# A nanobody against a Verrucomicrobiota carrier domain

The binder covers a patch of short helices and connecting loops, where hydrophobic side chains lie among acidic ones. The target is a carrier domain-containing protein from an unclassified member of the Verrucomicrobiota, possibly just one domain of it. All structures and binding changes here are predicted, not measured.

Target: MTNTAQRVRELAAEEFQVSANEVQPTSGPEDIKGWDSTAHMRLMARIEETFSVSLDIEEIVEMVTIQAIIDTIKAKIGKS

Starting nanobody: EVQLVESGGGLVQAGGSLRLSCVASGITEDPPLMAWYRQPPGNERDWVATIYKSMILIADSVKGRFTVSRDNAKNTLYLQMNSLEPEDTATYYCWDHDNKIWGQGTLVTVSS

Modelled complex:
Amino acid sequence: MTNTAQRVRELAAEEFQVSANEVQPTSGPEDIKGWDSTAHMRLMARIEETFSVSLDIEEIVEMVTIQAIIDTIKAKIGKS
Amino acid sequence: EVQLVESGGGLVQAGGSLRLSCVASGITEDPPLMAWYRQPPGNERDWVATIYKSMILIADSVKGRFTVSRDNAKNTLYLQMNSLEPEDTATYYCWDHDNKIWGQGTLVTVSS
Repeated sequence: MTNTAQRVRELAAEEFQVSANEVQPTSGPEDIKGWDSTAHMRLMARIEETFSVSLDIEEIVEMVTIQAIIDTIKAKIGKS
Repeated sequence: EVQLVESGGGLVQAGGSLRLSCVASGITEDPPLMAWYRQPPGNERDWVATIYKSMILIADSVKGRFTVSRDNAKNTLYLQMNSLEPEDTATYYCWDHDNKIWGQGTLVTVSS
């Protein structure tokens, strides 16, 4: 079983150039300074690669908290 | 109850500019995730731009031509459309993600 939440936090910390401790489930772009539109799209590409999932643009533009990201990924891989 | 009213659409020649407005009423909390979508004649709605807090996402097809902004004091979302092309002809809708509310739409027609 993959620890999706931990993996998402690690990817986000890397892309946003912050420590994993600064990445909380409720965190959004206002809470994390490195979370700009470029970093957001890079994170989405890393997620697609890491979890072998395909994300639609309408999903991507609404995944604006760490918890929303985790929930979306779990829904896609939990049904495989 | 949240309501969204778009305005600013109209007929414009290719190469021209328009600024659309979306006035939100009934918002009592932090500014929600809001977006612009458009529906070309005979087609489904397509995503155009999203704004949430300081994050702005723009569809590749309009990047460099369209910008989105928000005036929180007026509860108004803007879409600045420059270098318009006939392919930009559509009804433009404002979307409030938190409340799941669409505006009524404003028609933009771009003639060659």

Numbering is sequential along each chain, with no antibody scheme. At the outset, the binder's CDR2 faces target Pro29, Glu30, Ser37, His40, Val61 and Val64. Its CDR1 and CDR3 both reach target Glu62, and framework Trp47 rests on target Ile57 and Val61. Every substitution is in the binder, and each mutant is built on and compared with the reference, the best design so far.

## CDR2 at Glu30 and His40

When you put Lys53 to Gly into the binder, predicted affinity falls. The lysine lies against target Glu30 and forms a salt bridge with it, while the mutant cannot be placed reliably. Glycine removes both charge and side chain and loosens the backbone, any of which could matter.

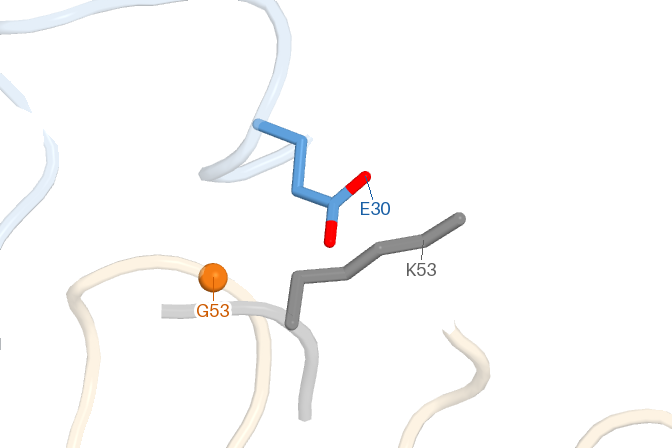
Lys53 to Gly beside target Glu30, with the old side chain gray, the new one orange and target residues blue, as in all close-ups. Here and below, any dashes link polar atoms that lie close in one sampled model; some don't hold up in repeat predictions, and the text doesn't count them.

With Leu57 to Arg, the binder likely ranks below the reference. Leucine sits against target Ser37, His40 and Val61, and with arginine the binding mode becomes uncertain. A long, charged side chain probably suits this partly hydrophobic site poorly.

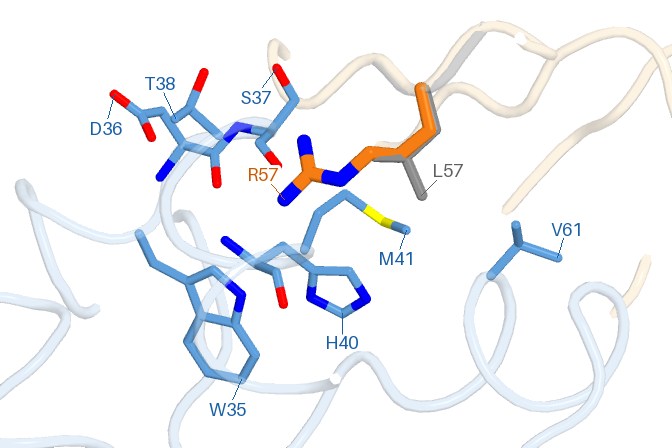
Leu57 to Arg, overlaid on the earlier pose, near target Ser37, His40, Met41 and Val61.

## CDR3 and CDR1

Once His97 to Ala is made, the modelled interaction is greatly strengthened. Histidine touches target Glu62 and hydrogen-bonds to it; alanine keeps the contact without the bond. Losing a bond does not explain a gain, but the ring may crowd this spot. This mutant becomes the reference.

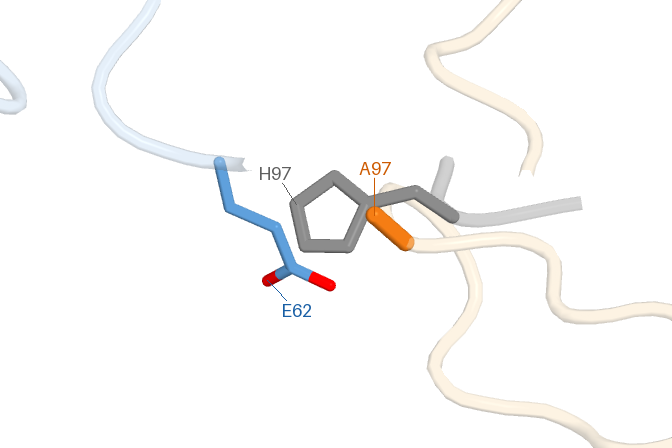
His97 to Ala beside target Glu62.

The bottom line on Glu29 to Thr with Asp98 to Glu is improved predicted binding. Neither binder position holds a steady contact with the target before or after, so the contacts offer no explanation, and neither substitution can be credited alone. Both are carried forward.

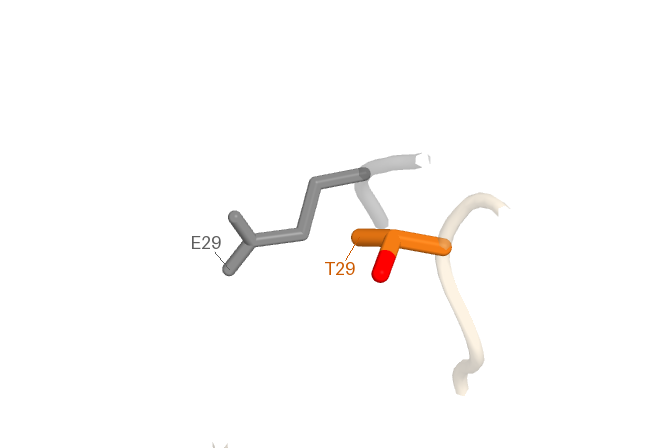
Glu29 to Thr in the binder, with no target residue close enough to draw.

## The Val61 to Val64 stretch and its neighbours

In summary, Tyr52 to Phe with Leu57 to Phe is a large predicted setback. Phe52 keeps the tyrosine's contacts with target Pro29 and Val64, and Phe57 adds target Met41 to the leucine's partners. More contact need not mean a better fit: the ring at 57 may be too bulky, or the hydroxyl at 52 may be missed.

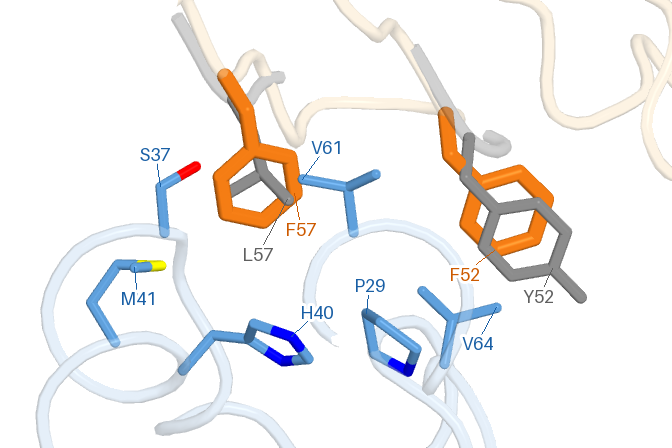
Tyr52 to Phe and Leu57 to Phe among target Pro29, Ser37, His40, Met41, Val61 and Val64.

When you put in Tyr52 to Met and Ile56 to Val, predicted affinity falls sharply. No dependable pose emerges. Ile56 only grazes target Ser37, so losing the tyrosine's flat surface against target Pro29 and Val64 is the likelier cause, though the pair leaves this open.

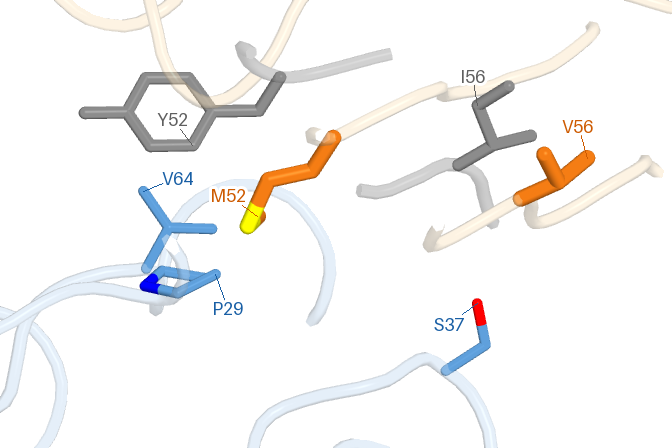
Tyr52 to Met and Ile56 to Val near target Pro29, Ser37 and Val64.

With Ala97 to Trp, the binder likely ranks far below the reference. Alanine fits against target Glu62, whereas the tryptophan mutant has no convincing placement. Taken with the histidine result, this suggests there is little room here.

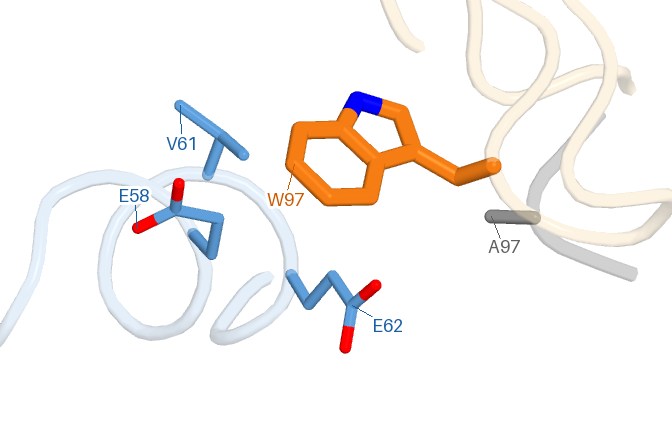
Ala97 to Trp near target Glu58, Val61 and Glu62.

Once Leu57 to Met and Ala97 to Ile are made, the modelled interaction is badly undermined. The contacts of Leu57 with target Ser37, His40 and Val61, and of Ala97 with target Glu62, give way to an uncertain pose. Both replacements are hydrophobic, so shape is the probable trouble, at either site or both.

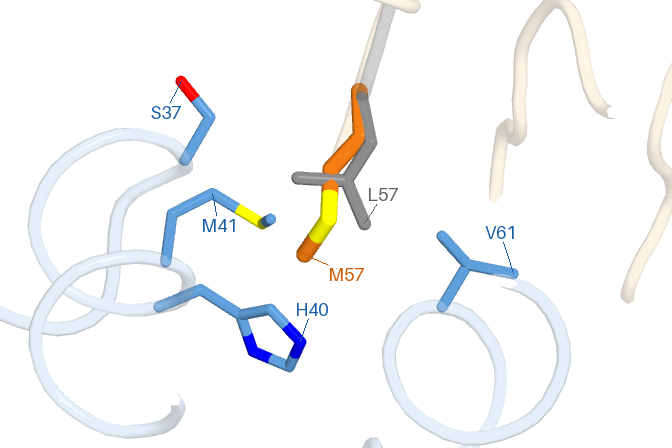
Leu57 to Met, overlaid on the earlier pose, near target Ser37, His40, Met41 and Val61.

## Around Pro29, Glu30 and Glu62

For Met55 to Lys, the bottom line is much poorer predicted binding. Methionine lies against target Pro29 and His40, and the lysine mutant finds no clear pose. The two side chains are similar in length, which points to the cost of burying a charge against those rings.

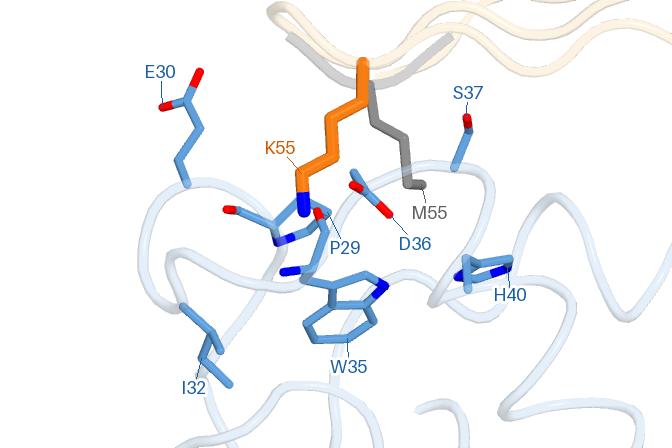
Met55 to Lys, overlaid on the earlier pose, near target Pro29, Trp35, Asp36, Ser37 and His40.

Taken together, Thr50 to Tyr and Trp95 to His are a major predicted setback. In the reference, Thr50 just brushes target Val61 and Trp95 hydrogen-bonds to target Glu62; the mutant cannot be positioned with confidence. Tyrosine may crowd the interface, or the shorter histidine may fail to reach the glutamate.

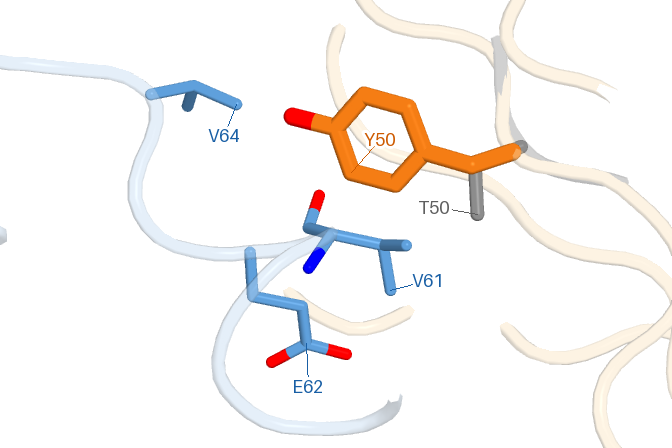
Thr50 to Tyr, overlaid on the earlier pose, near target Val61, Glu62 and Val64.

When you put Lys53 to Glu into the binder, predicted affinity drops steeply. In this reference the lysine rests against target Glu30 without a steady salt bridge. The mutant's pose is unresolved, plausibly because two carboxylates would now repel each other.

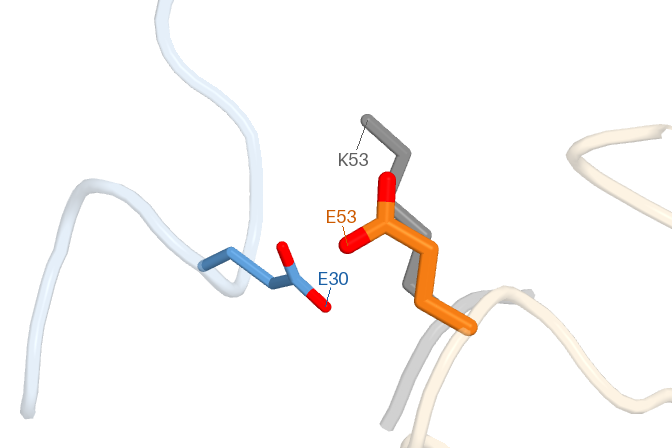
Lys53 to Glu, overlaid on the earlier pose, beside target Glu30.

With Leu33 to Pro and Lys53 to Thr, the binder likely ranks well below the reference. Leu33 normally covers target Glu62 and Val64, and Lys53 reaches target Glu30, but the mutant yields no trustworthy complex. Both side chains get shorter, and proline may also distort CDR1.

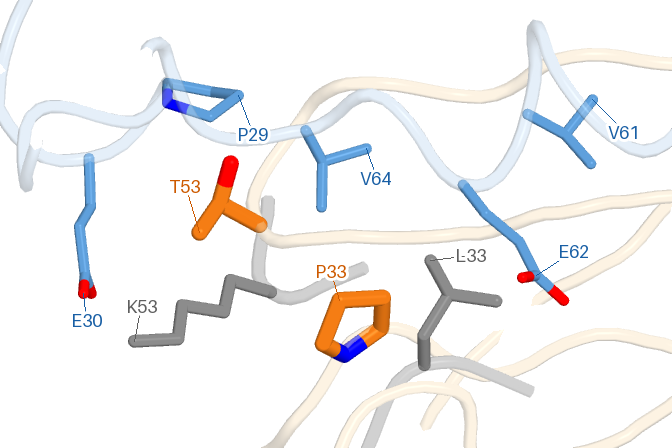
Leu33 to Pro and Lys53 to Thr near target Pro29, Glu30, Glu62 and Val64.

## The CDR2 and CDR1 faces

Once Tyr52 to Met and Leu57 to Val are made, the modelled interaction is severely weakened. The pose is again uncertain. Methionine gives up the ring against target Pro29 and Val64, and valine may be too short to span target Ser37, His40 and Val61. Both Met52 mutants fare badly, but neither isolates that substitution.

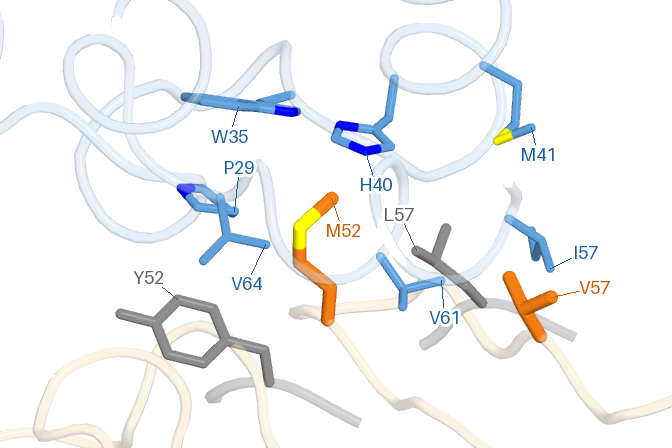
Tyr52 to Met and Leu57 to Val near target Pro29, His40, Val61 and Val64.

The bottom line on Leu33 to Arg is far poorer predicted binding. Arginine might seem a natural partner for target Glu62, yet no reliable pose results. Leucine also covers target Val64, and that compact hydrophobic fit is probably what the site rewards.

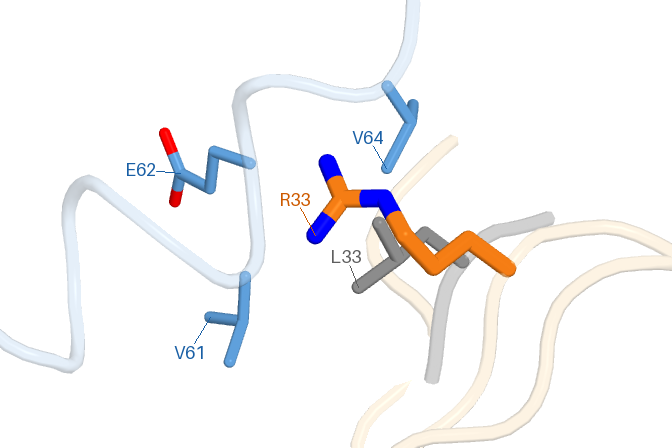
Leu33 to Arg near target Val61, Glu62 and Val64.

In summary, Met55 to Phe is a large predicted improvement. Phenylalanine keeps the methionine's contacts with target Pro29 and His40 and also reaches target Trp35, Asp36, Ser37 and Val64. Binder Leu57 picks up target Met41 as well. The broad, uncharged ring seems to fill a hollow that methionine only partly occupies, and this mutant becomes the reference.

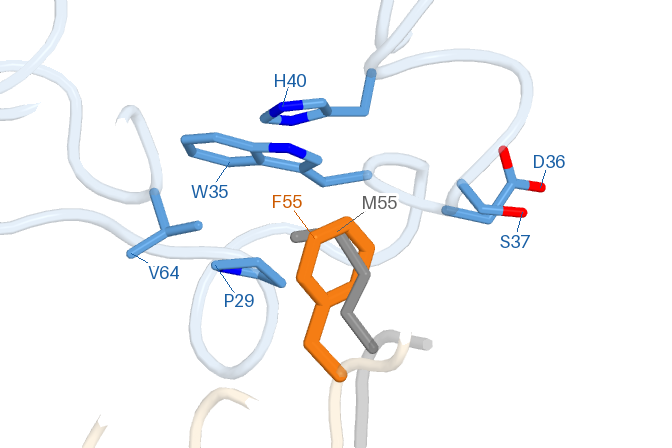
Met55 to Phe among target Pro29, Trp35, Asp36, Ser37, His40 and Val64.

When you put Pro32 to Ser into the binder, predicted affinity roughly holds. Neither residue makes a lasting target contact. The salt bridge from binder Lys53 to target Glu30, present in this reference, disappears, which suggests the bridge itself is dispensable. The reference keeps Pro32.

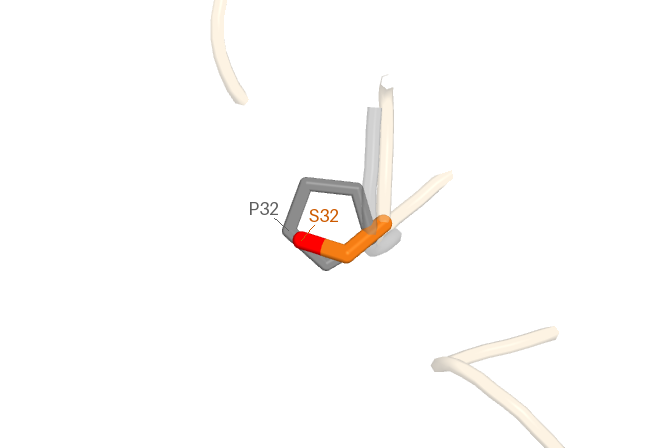
Pro32 to Ser, with no target residue near enough to draw.

With Phe55 to Arg and Ala97 to Thr, the binder likely ranks far below the reference. The ring's broad contact from target Pro29 to Val64 and the alanine's light touch on target Glu62 give way to an undefined pose. A charge at 55 echoes the lysine result, although the branched threonine may contribute.

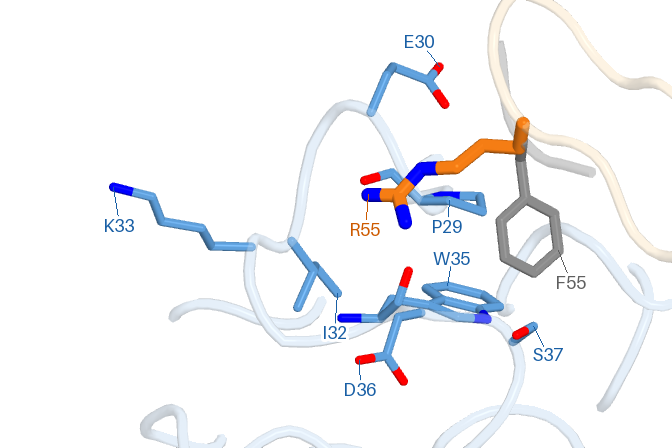
Phe55 to Arg, overlaid on the earlier pose, near target Pro29, Glu30, Trp35, Asp36 and Ser37.

## The whole interface

The best design carries Glu29 to Thr, Met55 to Phe, His97 to Ala and Asp98 to Glu. Its interface is confidently modelled, and it is predicted to bind far better than the start.

Final nanobody: EVQLVESGGGLVQAGGSLRLSCVASGITTDPPLMAWYRQPPGNERDWVATIYKSFILIADSVKGRFTVSRDNAKNTLYLQMNSLEPEDTATYYCWDAENKIWGQGTLVTVSS

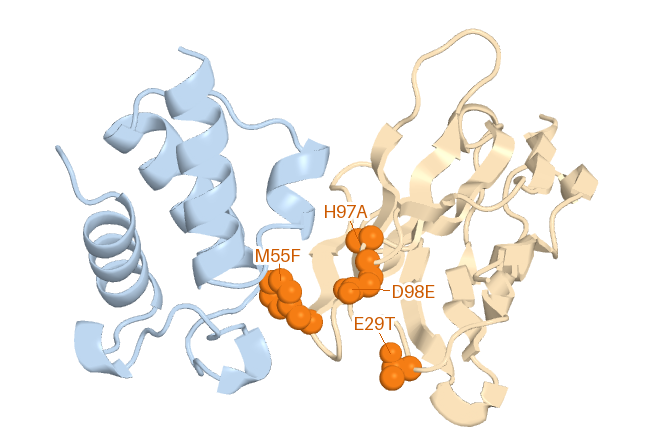
The final complex, with the target pale blue, the binder pale orange and side chains that differ from the start as orange spheres.

The predictions favor a closely fitted, largely hydrophobic face. They prefer Phe at binder position 55, between target Pro29, Trp35 and His40, with Leu57 against target His40, Met41 and Val61, and Leu33 over target Val64. Tyr52, on target Pro29 and Val64, and Trp95, hydrogen-bonded to target Glu62, are worth keeping, though they are only changed in pairs. Framework Tyr37 and Trp47 add untested contacts, the first with target Glu58 and the second with target Ile57 and Val61.

Beside the target's acidic residues, the predictions favor Lys53 at Glu30 and a small residue, alanine, at position 97 against Glu62. They disfavor bulk at 97, glycine or an acid at 53, and positive charge at 33, 55 or 57, however inviting the nearby carboxylates look.